Client: The target is a PP2C family protein-serine/threonine phosphatase from Pseudomonas aeruginosa.

Target sequence: MVTPAPALAASKGHLLAIADGVSQCADGGLAARSSLQALALDYYATPETWAIVQSLDRLLLAQNRWLQANGGGQPLLTTLTALVLRGTRYTLAHVGDCRAYLWRDGELLRQTSDHVWEQPHMQHVLTRALGLDQHLVVEYLEGELGRGSQWLL

Starting minibinder: RSLRDRPFLYIRIDDEGEIYHFAHIPPSAPNAGILVPAPDRRPDVDDPRRARFFRAAGAEDLYEALVRALQ

A model of the two together, with the target as the first chain:
Amino acid sequence: MVTPAPALAASKGHLLAIADGVSQCADGGLAARSSLQALALDYYATPETWAIVQSLDRLLLAQNRWLQANGGGQPLLTTLTALVLRGTRYTLAHVGDCRAYLWRDGELLRQTSDHVWEQPHMQHVLTRALGLDQHLVVEYLEGELGRGSQWLL
Amino acid sequence: RSLRDRPFLYIRIDDEGEIYHFAHIPPSAPNAGILVPAPDRRPDVDDPRRARFFRAAGAEDLYEALVRALQ
Repeated sequence: MVTPAPALAASKGHLLAIADGVSQCADGGLAARSSLQALALDYYATPETWAIVQSLDRLLLAQNRWLQANGGGQPLLTTLTALVLRGTRYTLAHVGDCRAYLWRDGELLRQTSDHVWEQPHMQHVLTRALGLDQHLVVEYLEGELGRGSQWLL
Repeated sequence: RSLRDRPFLYIRIDDEGEIYHFAHIPPSAPNAGILVPAPDRRPDVDDPRRARFFRAAGAEDLYEALVRALQ
């Protein structure tokens, strides 16, 4: 995956992400790869005056619409979790049932909620994913980034 | 249940603010993708904080595989 030039690291931070496509479409990875490509190409092109959450939300809502329009009768669905590290702060964006963990002060702290049905026998069924429906709500978290911190996405 | 069977992205930020990462996409997750920044900086093999993290996550054998891959 092509990574944007680091000259914008001070103003927009460093972007990391993971996406896992749902296997019902003929190319099961298309949703994940296209979503990561959209972030890689466009995140650093958003105005430097926009907040990080504003930049991510604009792009993820647009990608959600793209996936719905381009499914061709087959669902293009993916989970996505993105982490932006800027200076001493982090911003996390999350859709789906992947989990982000932070290790800090000897504790493993889960950061994300699973976006699945709570009912028994339904906890493997996503309630949010990129491409799932027109109304996308992304979970965002922000906080201070400690020196020596570790993450698992 | 094992991290070996799931895609993951491990990230460590050192005392100077440098970002080190390791991406894993197993064959059982062919639909996954990972985006990382440039430059590609791999984690130090000797960092004991990484060992503690993988132990807490229940993936000590994956930690050993990661150490071998970083050498």

Consultant: Every structure and binding outcome here is a computational prediction, not an assay measurement.

Client: Binder Ile19 rests against target His14 and Leu85, and binder Ala32 against target Asp20. After Ile19Phe/Ala32Arg, is binding more or less avid?

Consultant: Far less avid, the predictions suggest, so the starting design stays. No reliable bound arrangement emerges. Either larger side chain might crowd the interface.

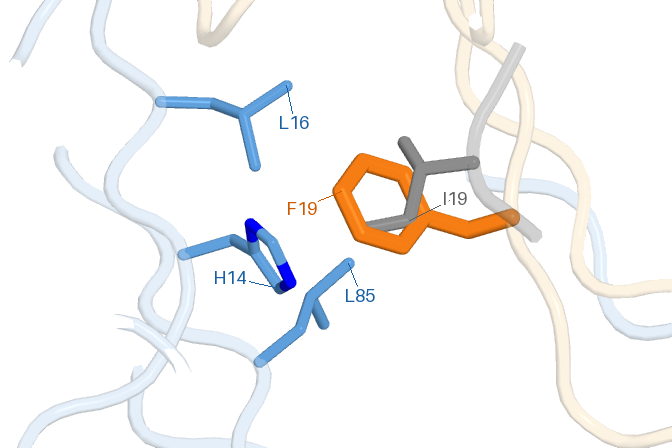
Ile19Phe near target His14, Leu16 and Leu85, with the old side chain gray, the new one orange and target residues blue. Here and below, any dashes link polar atoms that lie close in one sampled model; the description keeps to bonds found in a majority of the models.

Client: Binder Asp14 grazes target Gly148. What's the verdict on Asp14His?

Consultant: Indifferent: no real change is predicted, and it isn't kept. Histidine only brushes target Arg147 and Gly148, suggesting a peripheral position.

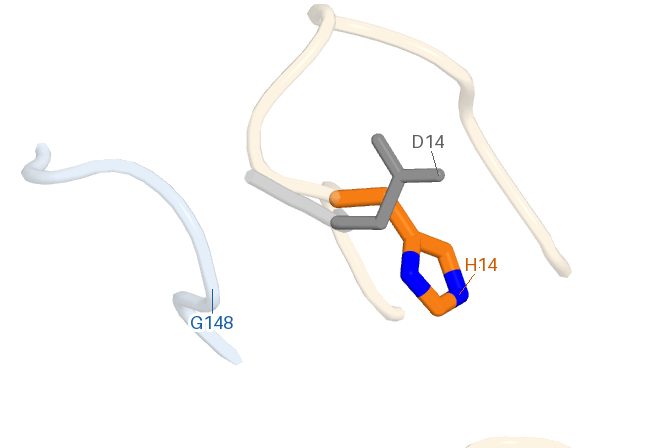
Asp14His beside target Gly148.

Client: Binder Tyr10 lies against target Gln150 and hydrogen-bonds to it; binder Ala56 skims target Trp103 and Leu108. Your call on Tyr10Thr/Ala56Tyr: keep, cut, or indifferent?

Consultant: Cut; predicted binding worsens. Threonine only grazes target Trp151 and Leu152, and the new tyrosine finds no lasting partner. Losing the Gln150 interaction may matter, though neither substitution is tested alone.

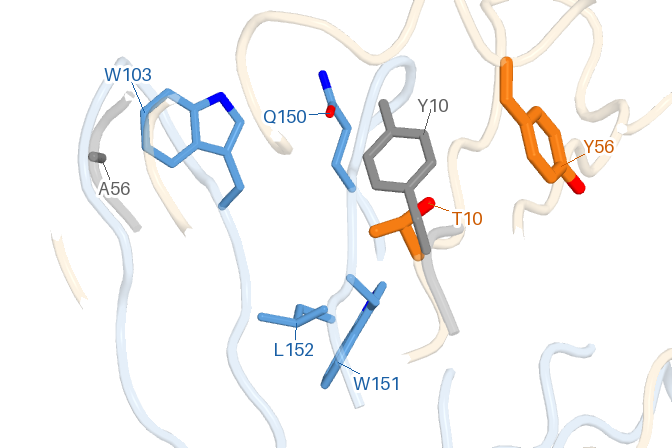
Tyr10Thr/Ala56Tyr with target Trp103, Gln150, Trp151 and Leu152.

Client: Binder Ile13 meets target Leu85 and pairs backbones with Gly148 and Ser149; binder Ala32 touches target Asp20. Could Ile13Asn/Ala32His give a tighter hold?

Consultant: No, a far looser predicted hold, without a dependable placement. Polarity beside the leucine or bulk beside the aspartate could be responsible.

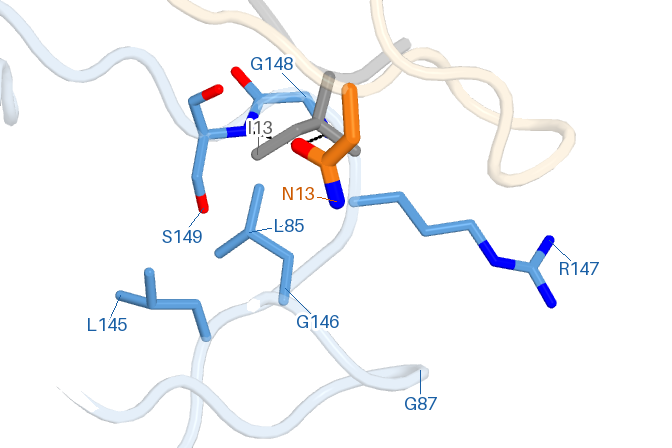
Ile13Asn with target Leu85, Leu145, Gly148 and Ser149.

Client: Val36, in the binder's third strand, brushes target Leu15. After Val36Ala, is binding more or less avid?

Consultant: Apparently neither; computed binding looks unchanged, so valine stays. Alanine forms backbone hydrogen bonds with target Thr3 and Ala5, and contacts with target Met1 shift. That end of the target may rearrange without net benefit.

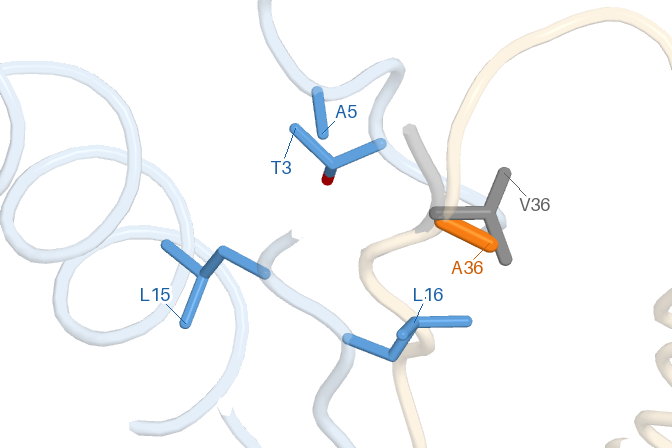
Val36Ala with target Thr3, Ala5, Leu15 and Leu16.

Client: Binder Leu9 nestles against target Leu16 and Leu153, pairing backbones with the latter; binder Glu16 grazes target Arg147. What's the verdict on Leu9Ile/Glu16Phe?

Consultant: Indifferent: no real predicted change, so neither is adopted. Isoleucine keeps the Leu153 interactions and trades target Leu16 for Ala17, while phenylalanine has no stable contact. A similar hydrophobic side chain seems tolerated at position 9.

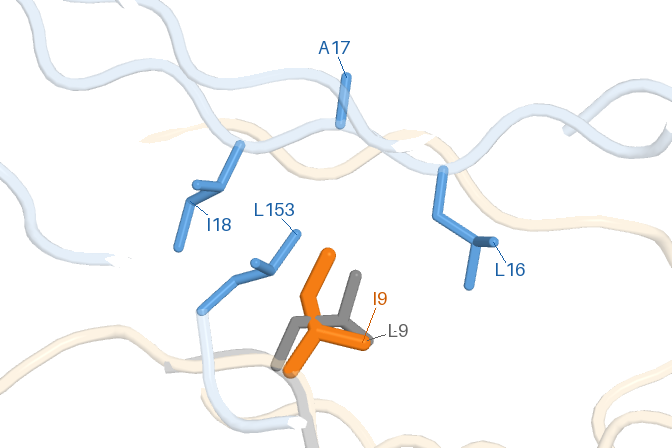
Leu9Ile with target Leu16, Ala17, Ile18 and Leu153.

Client: Binder Leu9 touches those same target leucines, while Gly17 has no regular partner. Keep, cut, or indifferent on Leu9Lys/Gly17Arg?

Consultant: Cut; predicted binding worsens greatly, and the mutant's placement is uncertain. Burying lysine's charge among leucines is plausibly costly, but the arginine could also disturb the binder's fold.

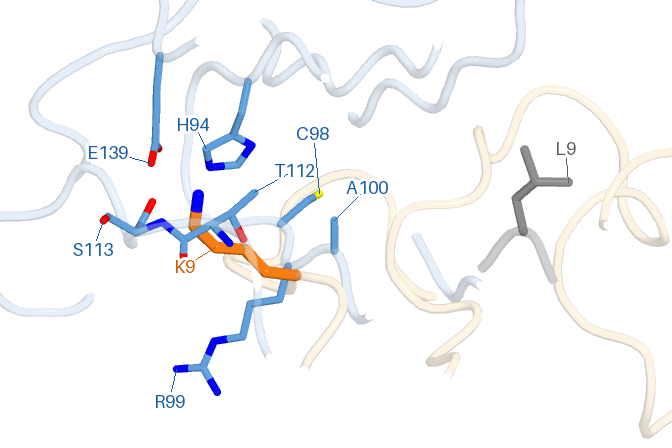
Leu9Lys, with the mutant overlaid on the earlier design's pose, near target residues including His94, Cys98 and Arg99.

Client: Ile11, in the binder's first strand, contacts target Leu16, Trp151 and Leu153. Could Ile11Asn tighten the hold?

Consultant: No, the modelled hold is looser. Asparagine retains the first two contacts and a backbone hydrogen bond to Trp151, but loses Leu153. This greasy patch probably compensates a polar amide poorly for leaving water.

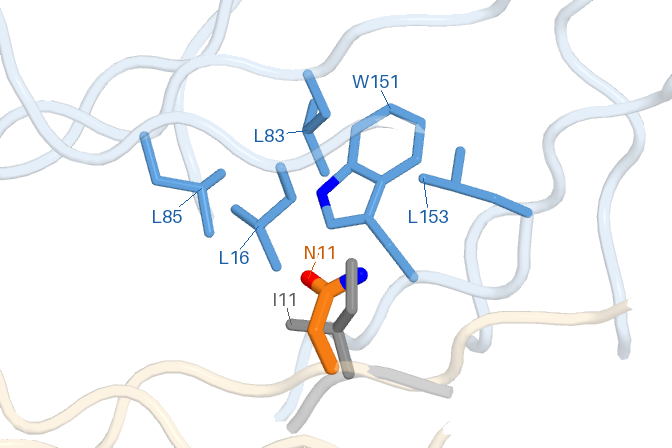
Ile11Asn with target Leu16, Trp151 and Leu153.

Client: Pro37, in the loop after the binder's third strand, leans on target Leu16. After Pro37Asn, is binding more or less avid?

Consultant: Far more avid, by prediction; this becomes the best design so far. Asparagine contacts target Leu15 and Tyr44, with backbone hydrogen bonds to His14 and Leu15. Unlike proline, it has a backbone NH to donate, which may extend the strand pairing. Binder Pro7, Leu35 and Val36 also gain contacts with target Ile18, Leu36 and Leu16, respectively.

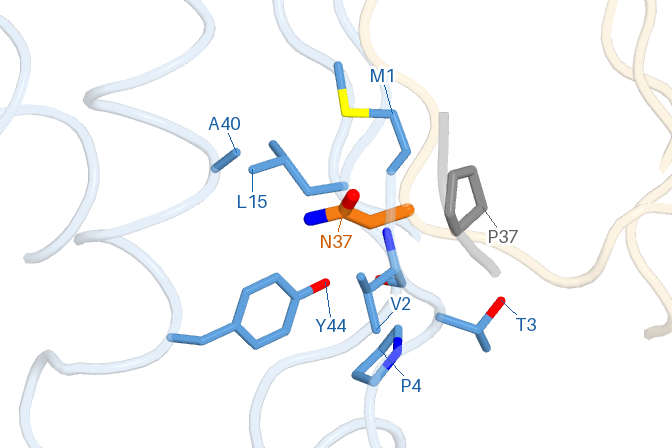
Pro37Asn with target Val2, Leu15, Ala40 and Tyr44.

Client: With Asn37 in place, binder Ile11 touches target Leu16 and Trp151; Ala57, on the binder's helix, skims target Tyr101, Leu108 and Leu152. What's the verdict on Ile11Val/Ala57Val?

Consultant: Favorable: stronger predicted binding, so both join the best design so far. Val11 loses those side-chain contacts but keeps its backbone bond to Trp151, while Val57 settles against Tyr101. Better filling beside that ring may help, though the credit can't be divided.

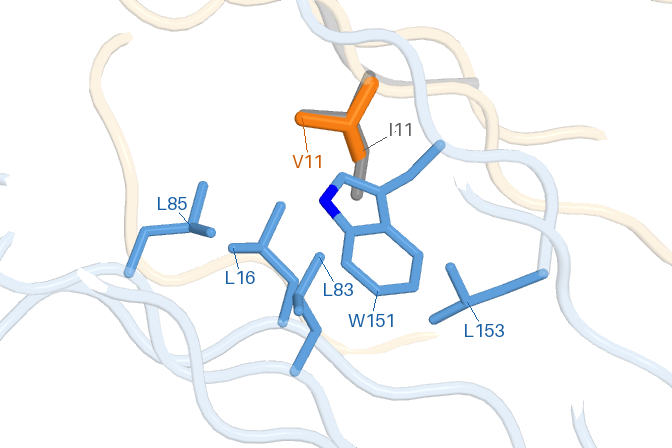
Ile11Val with target Leu16, Trp151 and Leu153.

Client: Binder Glu16 grazes target Arg147, and binder Val36 now sits against target Met1 and Leu16. Your call on Glu16Phe/Val36Ile?

Consultant: Cut; computed binding worsens sharply. Isoleucine keeps both partners, and phenylalanine finds no steady one. Elsewhere, binder Phe53 loses target Tyr101 and Trp103, and binder Pro7 loses target Ile18. The binder may shift, but the local contacts don't explain why.

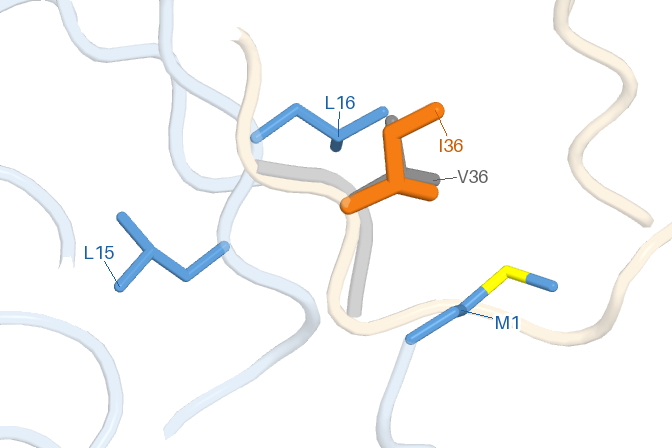
Val36Ile with target Met1, Leu15 and Leu16.

Client: Phe53, on the binder's helix, sits among target Tyr101, Trp103, Gln150, Trp151 and Leu152. Could Phe53Leu give a tighter hold?

Consultant: No, a far looser hold is expected. Of those partners, leucine retains only Trp103. Being hydrophobic seems insufficient; the broad, flat ring probably spans this aromatic pocket better.

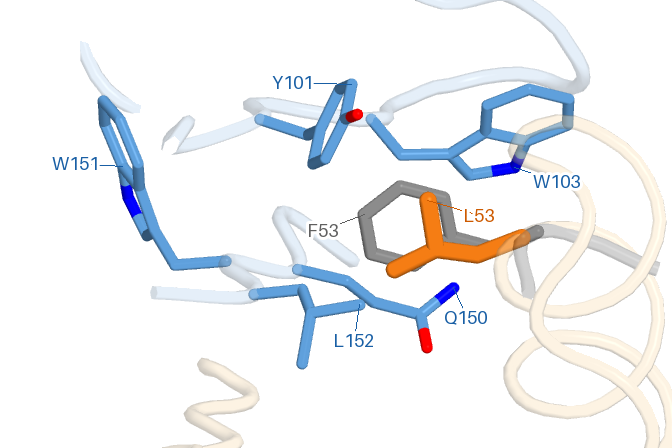
Phe53Leu with target Tyr101, Trp103, Gln150, Trp151 and Leu152.

Client: Binder loop residue Asn31 touches target Gly21, Gly28 and Gly29, hydrogen-bonding to the backbones of Gly21 and Gly29. After Asn31Gly, is binding more or less avid?

Consultant: Apparently neither; predicted binding is similar, and asparagine stays. Only the backbone bond to Gly21 survives, suggesting that the side chain adds little despite its contacts.

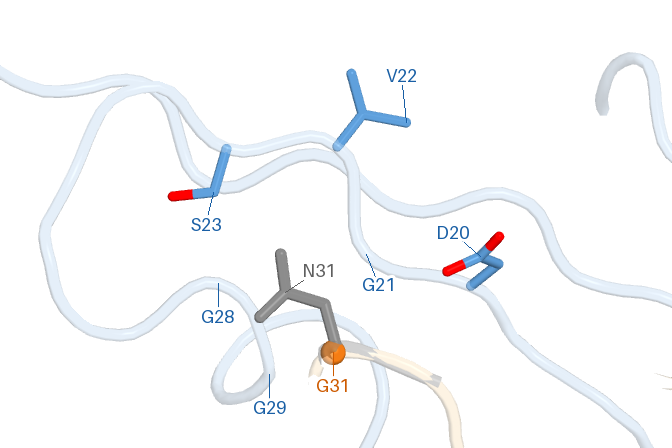
Asn31Gly with target Gly21, Gly28 and Gly29.

Client: Back to binder Phe53, in the pocket around target Tyr101 and Trp103. What's the verdict on Phe53Tyr?

Consultant: Unfavorable: much weaker predicted binding. Tyrosine makes no persistent contact, and binder Phe54 and Ala56 lose target Leu152 and Trp103, respectively. The pocket may lack room or a hydrogen-bond partner for the hydroxyl, displacing the helix.

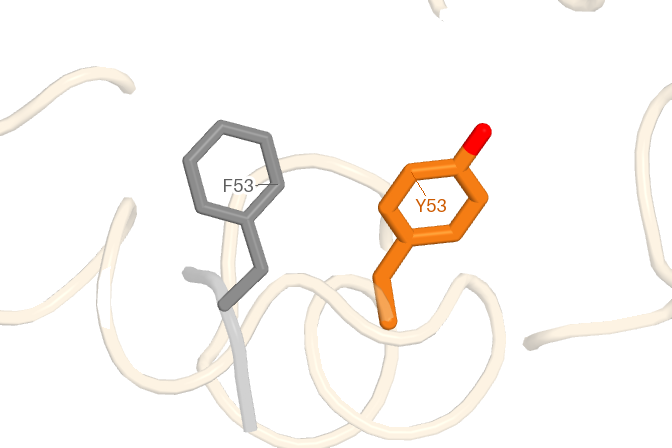
Phe53Tyr, with the old binder overlaid on the new pose.

Client: Binder loop residue Ala38 rests on target His14, and its backbone hydrogen-bonds to target Thr3. Keep, cut, or indifferent on Ala38Glu?

Consultant: Cut; modelled binding falls steeply. Glutamate hydrogen-bonds to His14, but the Thr3 bond disappears, as does binder Asn37's backbone bond to His14. A long, charged side chain may unseat this loop.

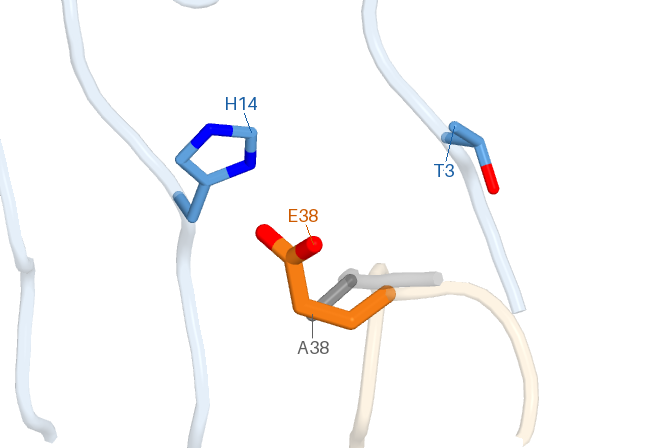
Ala38Glu with target Thr3 and His14.

Client: Binder Ala38 again adjoins target Thr3 and His14, and binder Phe53 fills its pocket. Could Ala38Ile/Phe53Glu tighten the hold?

Consultant: No, the predicted hold is far looser. Isoleucine merely brushes alanine's partners, and glutamate has no stable contact. Charge likely suits the pocket poorly, and bulk may hinder the loop, but their shares are unknown.

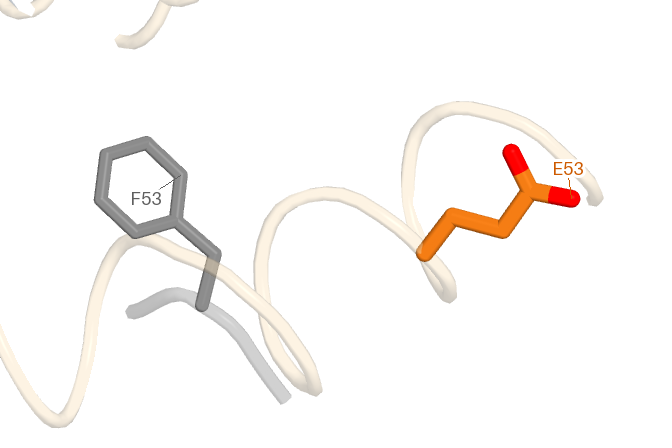
Phe53Glu, with the old binder overlaid on the new pose.

Client: Arg52, on the binder's helix, just reaches target Trp103. After Arg52Ile, is binding more or less avid?

Consultant: Less avid, the predictions suggest. Isoleucine presses against Trp103 and binder Val57 gains target Leu108, so the contacts don't explain the decline.

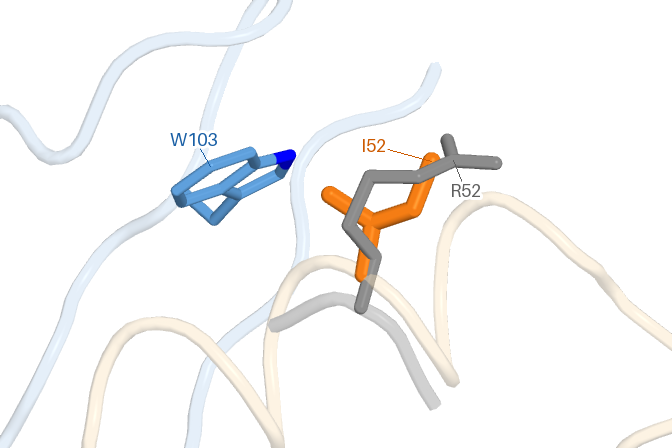
Arg52Ile beside target Trp103.

Client: Which design comes out best overall?

Consultant: The one carrying Ile11Val/Pro37Asn/Ala57Val, predicted to bind far better than the start, with a confidently modelled interface.

Final sequence: RSLRDRPFLYVRIDDEGEIYHFAHIPPSAPNAGILVNAPDRRPDVDDPRRARFFRAVGAEDLYEALVRALQ

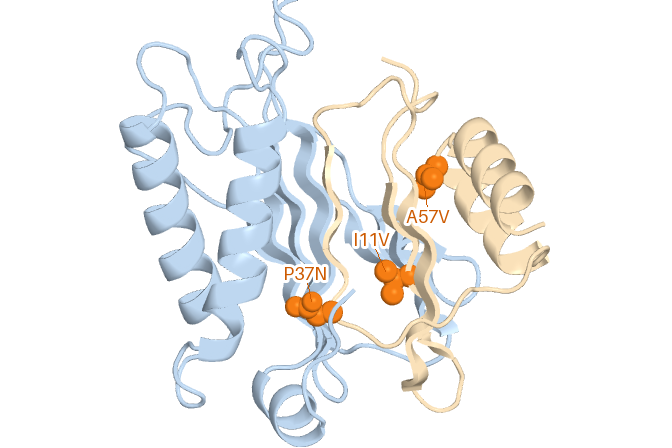
The final complex, with the target pale blue, the binder pale orange and side chains differing from the start as orange spheres.

Client: What does this target want from a binder?

Consultant: The predictions favor backbone pairing along two target stretches: binder positions 9, 11 and 13 with target Gly148 through Leu153, and binder positions 31, 33, 35 and 37 with target Leu15 through Gly21. Asparagine in place of proline at 37 gives the clearest gain, probably by extending that pairing.

For binder side chains, they favor leucine or isoleucine at 9, a nonpolar residue at 11, small alanine at 38 and especially phenylalanine at 53, in the target's aromatic pocket. Valines at 11 and 57 are supported as a pair. Retaining Tyr10, Ile13, Ile19, Ala32 and Val36 looks prudent, though the losses there come from double mutants, and alanine is tolerated at 36.

They disfavor asparagine at 11, glutamate at 38, isoleucine at 52, leucine or tyrosine at 53, and probably charge at 9 or 53. Extra contacts alone don't ensure stronger predicted binding.